# An antibody Fv against an Xre/MbcA/ParS-like antitoxin

Our target was the antitoxin Xre/MbcA/ParS-like toxin-binding domain-containing protein from Comamonadaceae.

Target sequence: MARPNDAHPPQVLTDLVQQIVMESGNPEGFNAEAWLQEWLAAPLPALGNRRPWDVLQEPEGLALVQATLLQIQKGSFA

Starting Fv, with heavy (H:) and light (L:) chains each numbered sequentially: VH: QVQLQESGPGLVKPSQTLSLTCSFSGFSLSKIANAVGWIRQPSGKGLEWLAHIDADDDKNYNPSLKSRLTISKDTSKNQVSLKITSVTAADTAVYFCARIFLLMNAPDSWGQGTLVTVSS VL: DIQMTQSTSSLSASVGDRVTITCRASQSISTSLNWYQQKPGKAVKLLIYWRSRLASGVPSRFSGSGSGTDYTLTISSLQQEDFATYFCQQFYDGAWTFGQGTKLEIK

This is the structural model for those sequences.
């Protein structure tokens, strides 16, 4: 199922992204919810090329997505 | 205010190693969303990403240049260094360092650049 | 590696014009694209991230759009300070690449 345009990410993930942005020294002008909506919709190698949105629908999916998000900040993009 | 400044040799002879240093302020490499990287621009040409290094010492290199590049950091001095081995005239360029904001996948604050000429 | 092509190397325009600059990827990049502005003697400036989001401090006359392989940067009413060279950059994979640039000049 494609990600719904109106779906809101879990608040714990939005809060985590907001905290990361604030700690980087660039809190203004960055929309954490909008960023997260796009991130959730993109397949990730760390999730076996699944979208994080799809993983969220599984048991224990939130914990896995949260851990994956924290690893992306550590340079897992490359 | 994020600021970055490049320091380099100006002139390097072919086959030597080019060493560049980036000194920065206004942010910290101890924060997980920050990286520092290098981009270059030959005269009258486009931009080429070279490498970046993050808070966890994870290094990302341009695959076409990886065998010649070494990036490193000195966190206590707020410095990042790049070495390029076996230089040729094709390495003549303006070299920029930049803060990379990892959530944007972007060099979002750039230094003014330093010209390096490789002269045979 | 993913090649980014800006087919127009130079564009002439007047203050007040609506200007579009195009960027094409050699494969679909799923909106994973940024735009930069470069002026002589100035630091390069991030304008747009993730296809359409304005970076901090960027005027609202700038906008980005596109999908798949085709992307555009639009300046809705060109100002004197907008004469510069504009680059796109993809981040779809770990081998980030830039377009060759489009120089925007006064007519």
């Amino acid at each position: 199922m494609a990600r719904p345009n109106d779906a809101h990410p879990p608040q714990v993930l939005t809060d985590l992204v907001q905290q990361i942005v604030m700690e980087s020294g660039n809190p203004e002008g960055f929309n954490a919810e909008a960023w997260l909506q796009e991130w959730l919709a993109a397949p990730l190698p760390a999730l076996g090329n699944r979208r994080p949105w799809d993983v969220l629908q599984e048991p224990e999916g939130l914990a896995l997505v949260q851990a994956t998000l924290l690893q992306i900040q550590k340079g897992s993009f490359a | 205010q994020v600021q970055l400044q490049e320091s380099g040799p100006g002139l390097v002879k072919p086959s030597q190693t080019l060493s560049l240093t980036c000194s920065f302020s206004g942010f910290s490499l101890s924060k997980i969303a920050n990286a520092v990287g290098w981009i270059r621009q030959p005269s009258g040409k486009g931009l080429e990403w070279l490498a970046h290094i993050d808070a966890d010492d994870d290094k990302n290199y341009n695959p076409s240049l990886k065998s010649r590049l070494t990036i490193s950091k000195d966190t206590s001095k707020n410095q990042v260094s790049l070495k390029i081995t076996s230089v040729t005239a094709a390495d003549t360029a303006v070299y920029f360092c930049a803060r990379i904001f990892l959530l944007m996948n972007a060099p979002d604050s750039w230094g003014q650049g330093t010209l390096v000429t490789v002269s045979s | 590696d993913i090649q980014m092509t800006q087919s127009t190397s130079s564009l002439s325009a007047s203050v007040g014009d609506r200007v579009t600059i195009t960027c094409r990827a050699s494969q679909s990049i799923s909106t994973s694209l940024n735009w930069y502005q470069q002026k002589p003697g100035k630091a390069v400036k991030l304008l747009i991230y993730w296809r359409s989001r304005l970076a901090s401090g960027v005027p609202s006359r700038f906008s980005g759009s596109g999908s798949g392989t085709d992307y555009t940067l639009t300046i809705s009413s060109l100002q004197q300070e907008d004469f510069a060279t504009y680059f796109c950059q993809q981040f779809y994979d770990g081998a980030w690449t830039f377009g060759q640039g489009t120089k925007l000049e006064i007519k």

Every structure and binding effect here was inferred by computation rather than observed.

## The heavy-chain loops and CDR-L2

We began with H:p.Phe101Tyr and L:p.Ser56Ile. H:Phe101, in CDR-H3, lay against target Val21, Ser24 and Phe30, while L:Ser56, in CDR-L2, grazed target Glu28. Judged against the parent sequence, our best design so far, this candidate's predicted hold was far looser. No reliable binding pose emerged, and the pair alone could not tell us which mutation was responsible.

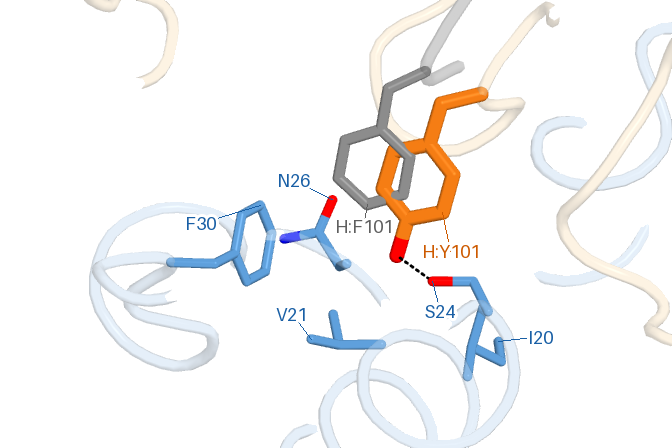
H:p.Phe101Tyr near target Val21, Ser24 and Phe30, with the old side chain gray, the new one orange and target residues blue. Throughout, dashed lines are the polar contacts of just the one model drawn; the text counts only contacts that most of the models share.

Next came H:p.Asn34Arg in CDR-H1, where the asparagine rested on target Ser24. The predicted outcome was essentially unchanged affinity, so the parent sequence stayed. Arginine hydrogen-bonded to that serine's backbone, and the pose shifted, with H:Phe101 trading target Val21 for Pro27. Gains and losses may have cancelled.

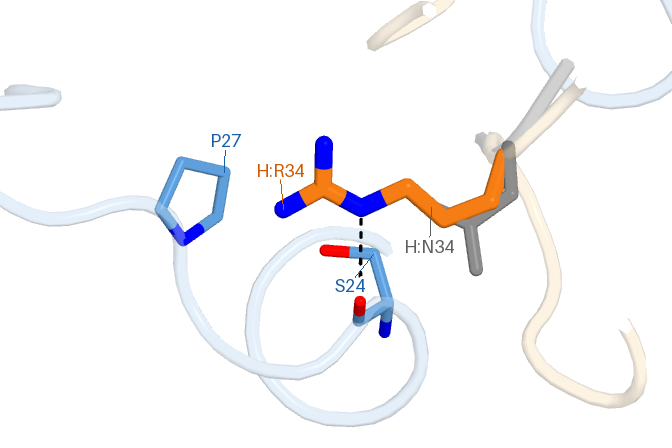
H:p.Asn34Arg beside target Ser24 and Pro27.

What about H:p.Phe101Tyr alone, at the ring touching target Val21, Ser24 and Phe30? Relative to the parent sequence, it was predicted to bind far worse and was dropped. It had no dependable pose, but the added hydroxyl sufficed for the loss, perhaps because this largely nonpolar patch offered it neither room nor a partner.

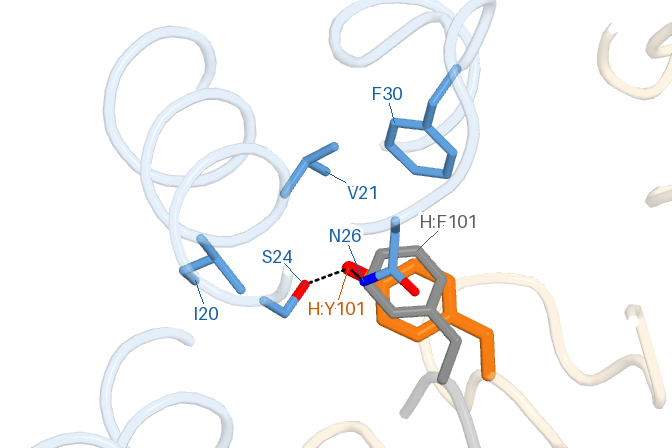
H:p.Phe101Tyr among target Ile20, Val21, Ser24, Asn26 and Phe30.

H:p.Phe101Thr put a small, branched residue against the same patch. Its modelled binding fell far below that of the parent sequence, which we kept. There was no trustworthy pose to inspect, though threonine plausibly covered too little of the surface that the ring had buried.

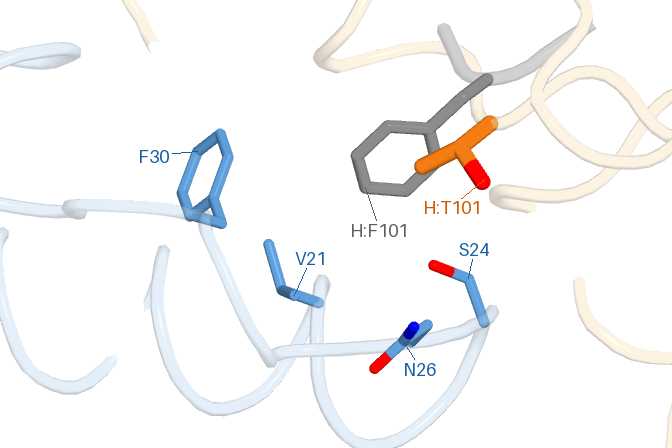
H:p.Phe101Thr with target Val21, Ser24, Asn26 and Phe30.

Then H:p.Asn105Pro arrived with L:p.Ser56Thr. The CDR-H3 asparagine leaned on target Phe77, and the serine brushed target Glu28. The computed interface became neither clearly stronger nor weaker, and neither mutation was retained. Proline kept the Phe77 contact, and threonine hydrogen-bonded to the backbone of target Glu28 and Gly29, while L:Arg53 lost its packing against target Ala34. The new bonds may have done little more than replace bonds to water.

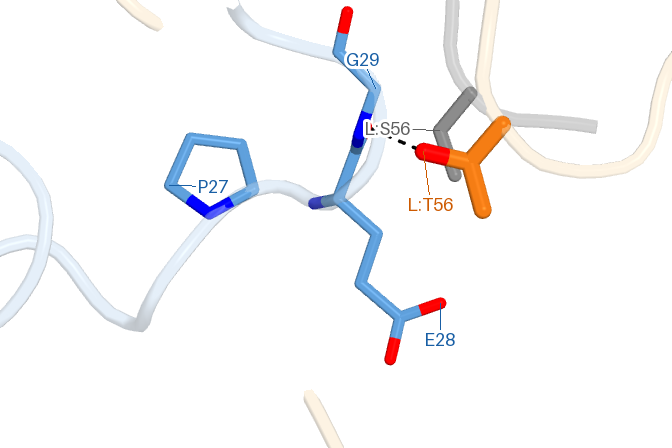
L:p.Ser56Thr alongside target Pro27, Glu28 and Gly29.

Another candidate combined H:p.Ile32Val and H:p.Leu103Gln. The CDR-H1 isoleucine touched target Ile20 and Gln73. The CDR-H3 leucine nestled against target Phe30 and Trp35, with a backbone hydrogen bond to the latter. The predicted grip was much looser than that of the parent sequence, which stood. No convincing pose formed. A polar amide may have suited those aromatic rings poorly, although shortening H:Ile32 could also have contributed.

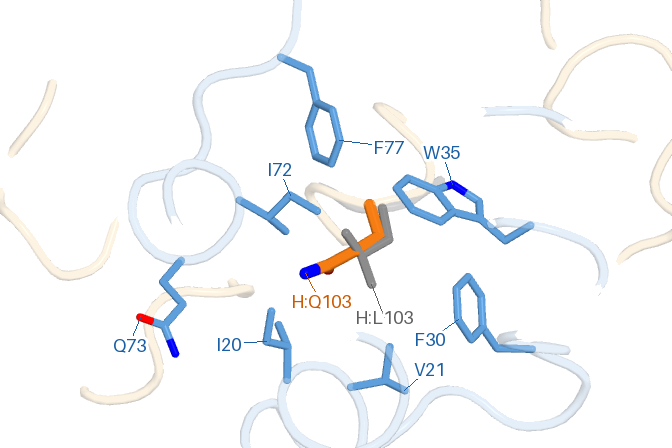
H:p.Leu103Gln amid target Ile20, Phe30, Trp35 and Gln73.

## CDR-H2, CDR-H3 and their neighbors

With H:p.Asp56Glu and H:p.Asn105Phe, we lengthened a CDR-H2 acid lying against target Lys74 and enlarged the residue on target Phe77. The prediction was a large loss of affinity, and both were discarded. The complex could not be placed with confidence. Since proline had been tolerated at H:105, the ring's bulk was one suspect, but the longer acid remained another.

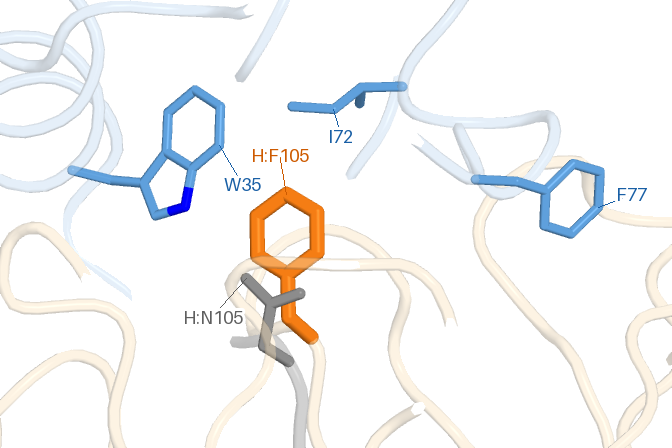
H:p.Asn105Phe near target Trp35, Ile72 and Phe77.

Within CDR-H3, H:p.Arg99Leu was paired with H:p.Phe101Val. The arginine skimmed target Ser24 and Asn26, and the phenylalanine covered target Val21, Ser24 and Phe30. This candidate was expected to bind far worse than the parent sequence and went no further. It lacked a credible pose. Losing the ring fitted the earlier results at H:101, but we could not separate out the arginine's part.

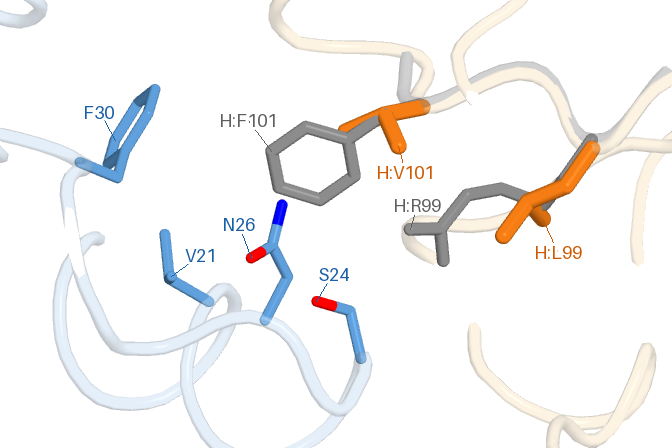
H:p.Phe101Val and H:p.Arg99Leu laid onto the earlier design's pose, with target Val21, Ser24, Asn26 and Phe30.

In CDR-H2 we tried H:p.Asp58Trp with H:p.Asn60His. Both old residues just reached target Gly75, and the aspartate also grazed target Lys74. Modelled binding roughly paralleled that of the parent sequence, which remained in place. Tryptophan settled against Lys74, and target Gln73 gained a faint contact with the histidine, packing from H:Asp54 and a hydrogen bond from H:Asp56. These added contacts did not explain the flat result.

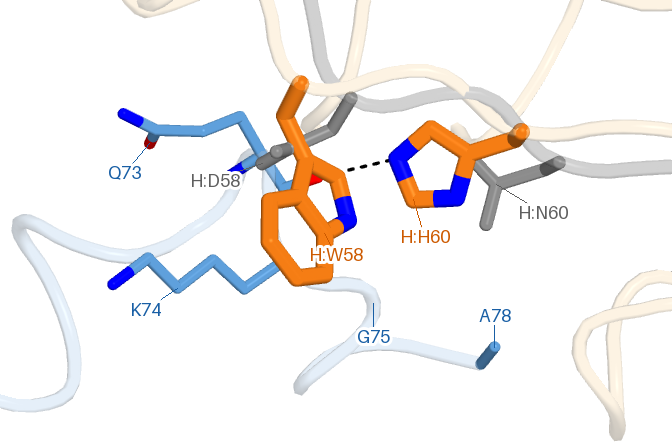
H:p.Asp58Trp and H:p.Asn60His beside target Gln73, Lys74 and Gly75.

H:p.Phe101Tyr then returned, again facing target Val21, Ser24 and Phe30, now with L:p.Arg53Glu. That CDR-L2 arginine formed a salt bridge with target Glu38 and a hydrogen bond to the backbone of target Ala34. Under this pair, the predicted interface became far weaker, and we kept the parent sequence. No pose was secure. Facing acids could have repelled each other, but tyrosine alone had already produced a large loss.

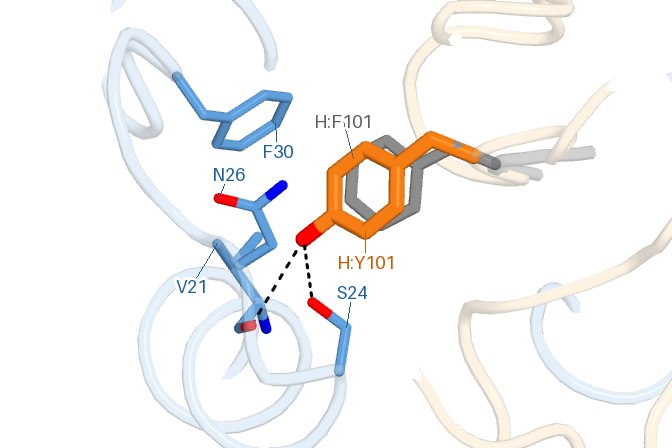
H:p.Phe101Tyr facing target Val21, Ser24, Asn26 and Phe30.

H:p.Leu103Phe changed only the leucine against target Phe30 and Trp35. Its computed hold was much looser than that of the parent sequence, so it was set aside. Without a reliable pose, we could only infer that shape mattered as well as hydrophobicity, and that a larger, rigid ring did not fit.

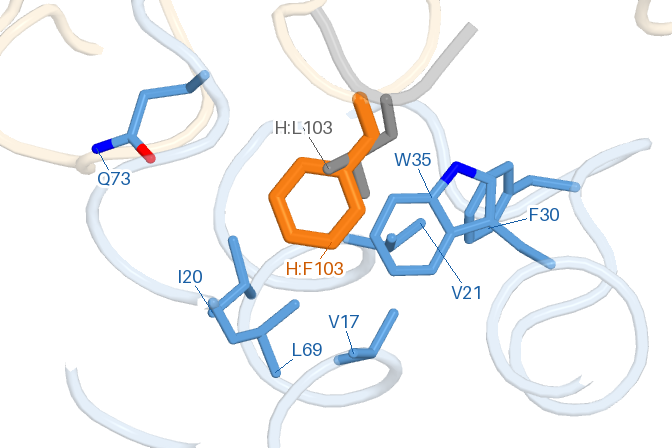
H:p.Leu103Phe among target Val17, Ile20, Val21, Phe30 and Trp35.

## Around the target's C-terminal loop and Trp35

We came to H:p.Asn60Tyr with L:p.Gly94Asn. The asparagine lightly touched target Gly75, while the CDR-L3 glycine had no consistent target partner. The predicted outcome was a gain of affinity, and both mutations entered the parent sequence. Tyrosine brushed target Lys74, and the new asparagine grazed target Gly75 and Ser76. Together they may have cradled this loop better, but such faint contacts hardly explained the gain, and neither mutation was tested alone.

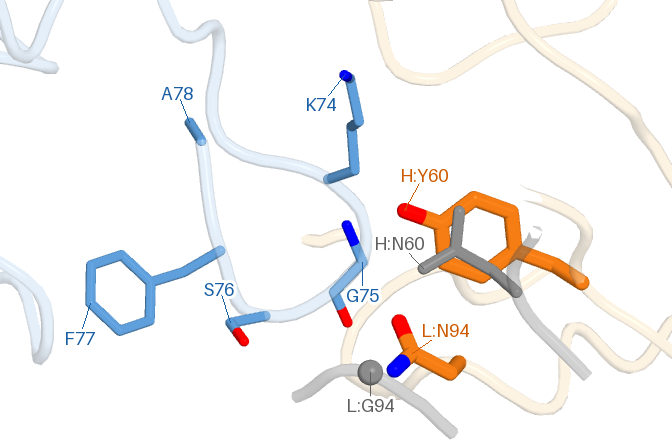
H:p.Asn60Tyr and L:p.Gly94Asn around target Lys74, Gly75, Ser76 and Phe77.

On that background came H:p.Ala33Leu and H:p.Tyr60Glu. The CDR-H1 alanine just reached target Ile20 and Ser24, as the tyrosine did target Lys74. Relative to the new parent sequence, the candidate was predicted to bind far worse and was dropped. Its pose was unresolved. Leucine might have crowded the target helix, or replacing the tyrosine might have undone something useful.

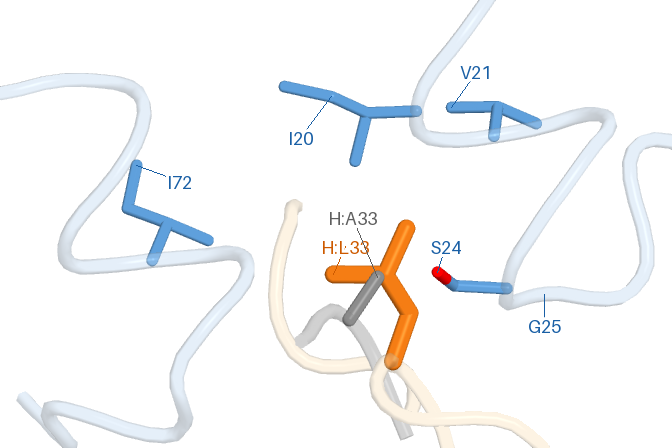
H:p.Ala33Leu near target Ile20, Val21 and Ser24.

H:p.Leu102Gly removed a CDR-H3 side chain that had initially rested on target Phe77 but by now only skimmed target Lys74. In modelled binding it outperformed the parent sequence and replaced it. Glycine lay lightly against target Gln73, Lys74, Gly75 and Phe77, and the pose shifted. H:Val2, H:Lys31 and H:Ile32 gained contacts with target Gly25, Ser24 and Lys74, respectively, while H:Phe101, H:Leu103 and L:Tyr49 lost their packing against target Phe30. A slimmer, more flexible loop may have let the antibody reseat itself.

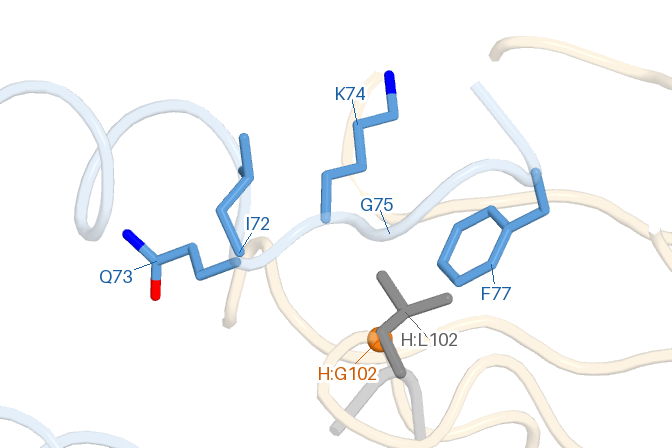
H:p.Leu102Gly with target Ile72, Gln73, Lys74, Gly75 and Phe77.

Then we had H:p.Met104Leu with L:p.Ser32Tyr. The CDR-H3 methionine pressed against target Pro27 and Phe30, and the CDR-L1 serine made no lasting target contact. The predicted interface became stronger, and both mutations were carried forward. Leucine grazed target Phe30 and Trp35, and tyrosine just reached target Pro45. Meanwhile H:Val2 lost its packing against target Gly25, as did H:Ala35 and H:Tyr60 against target Phe77. These contacts did not account for the gain, and neither mutation could take sole credit.

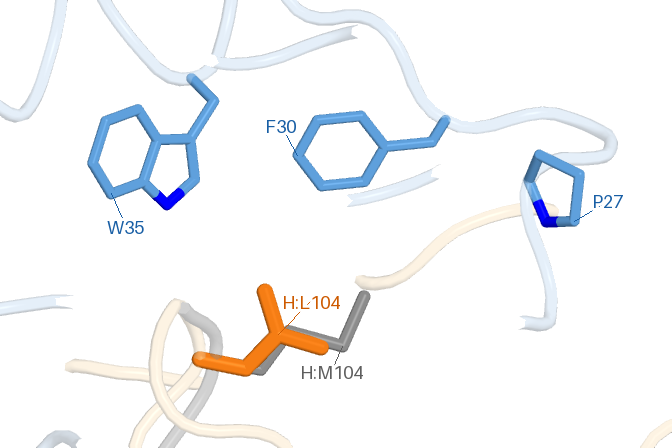
H:p.Met104Leu beside target Pro27, Phe30 and Trp35.

## The interface as a whole

That candidate was the best overall, carrying H:p.Asn60Tyr, H:p.Leu102Gly, H:p.Met104Leu, L:p.Ser32Tyr and L:p.Gly94Asn. It was predicted to bind far better than the starting design, with moderate confidence in its modelled interface.

Final sequence: VH: QVQLQESGPGLVKPSQTLSLTCSFSGFSLSKIANAVGWIRQPSGKGLEWLAHIDADDDKYYNPSLKSRLTISKDTSKNQVSLKITSVTAADTAVYFCARIFGLLNAPDSWGQGTLVTVSS VL: DIQMTQSTSSLSASVGDRVTITCRASQSISTYLNWYQQKPGKAVKLLIYWRSRLASGVPSRFSGSGSGTDYTLTISSLQQEDFATYFCQQFYDNAWTFGQGTKLEIK

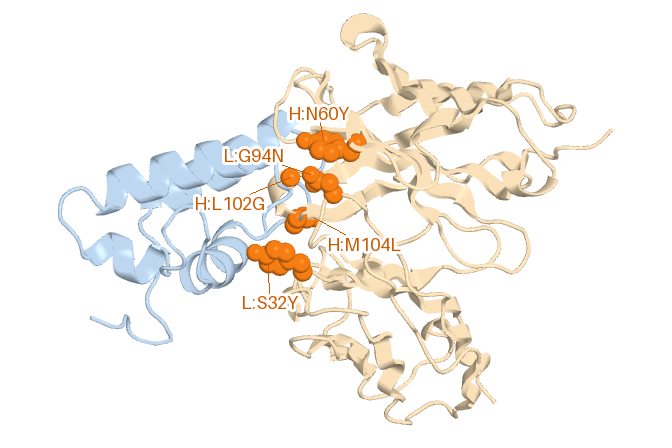
The whole final complex, with the target pale blue, the binder pale orange and side chains that differ from the start as orange spheres.

So what did this target want? The predictions favored a closely fitted hydrophobic center: phenylalanine at H:101 against target Val21 and Ser24, and leucine at H:103 against target Ile20, Trp35 and Gln73. Between them, they preferred glycine to leucine at H:102, the only gain traced to a single mutation.

Around that center, the favored model had a polar rim. H:Asp54, H:Asp56 and H:Asp58 formed salt bridges with target Lys74. Hydrogen bonds reached the target's backbone from H:Asn34 and H:Arg99 at Ser24, and from H:Asn105 at Ser76. The predictions also favored H:Tyr60 with L:Asn94, and H:Leu104 with L:Tyr32, though the evidence covered only the pairs.

They argued against tyrosine or smaller branched residues at H:101 and against phenylalanine at H:103. Less certainly, they disfavored glutamine at H:103 and added bulk at H:33 or H:105. Extra contacts at the rim were, by themselves, no guarantee of better predicted binding.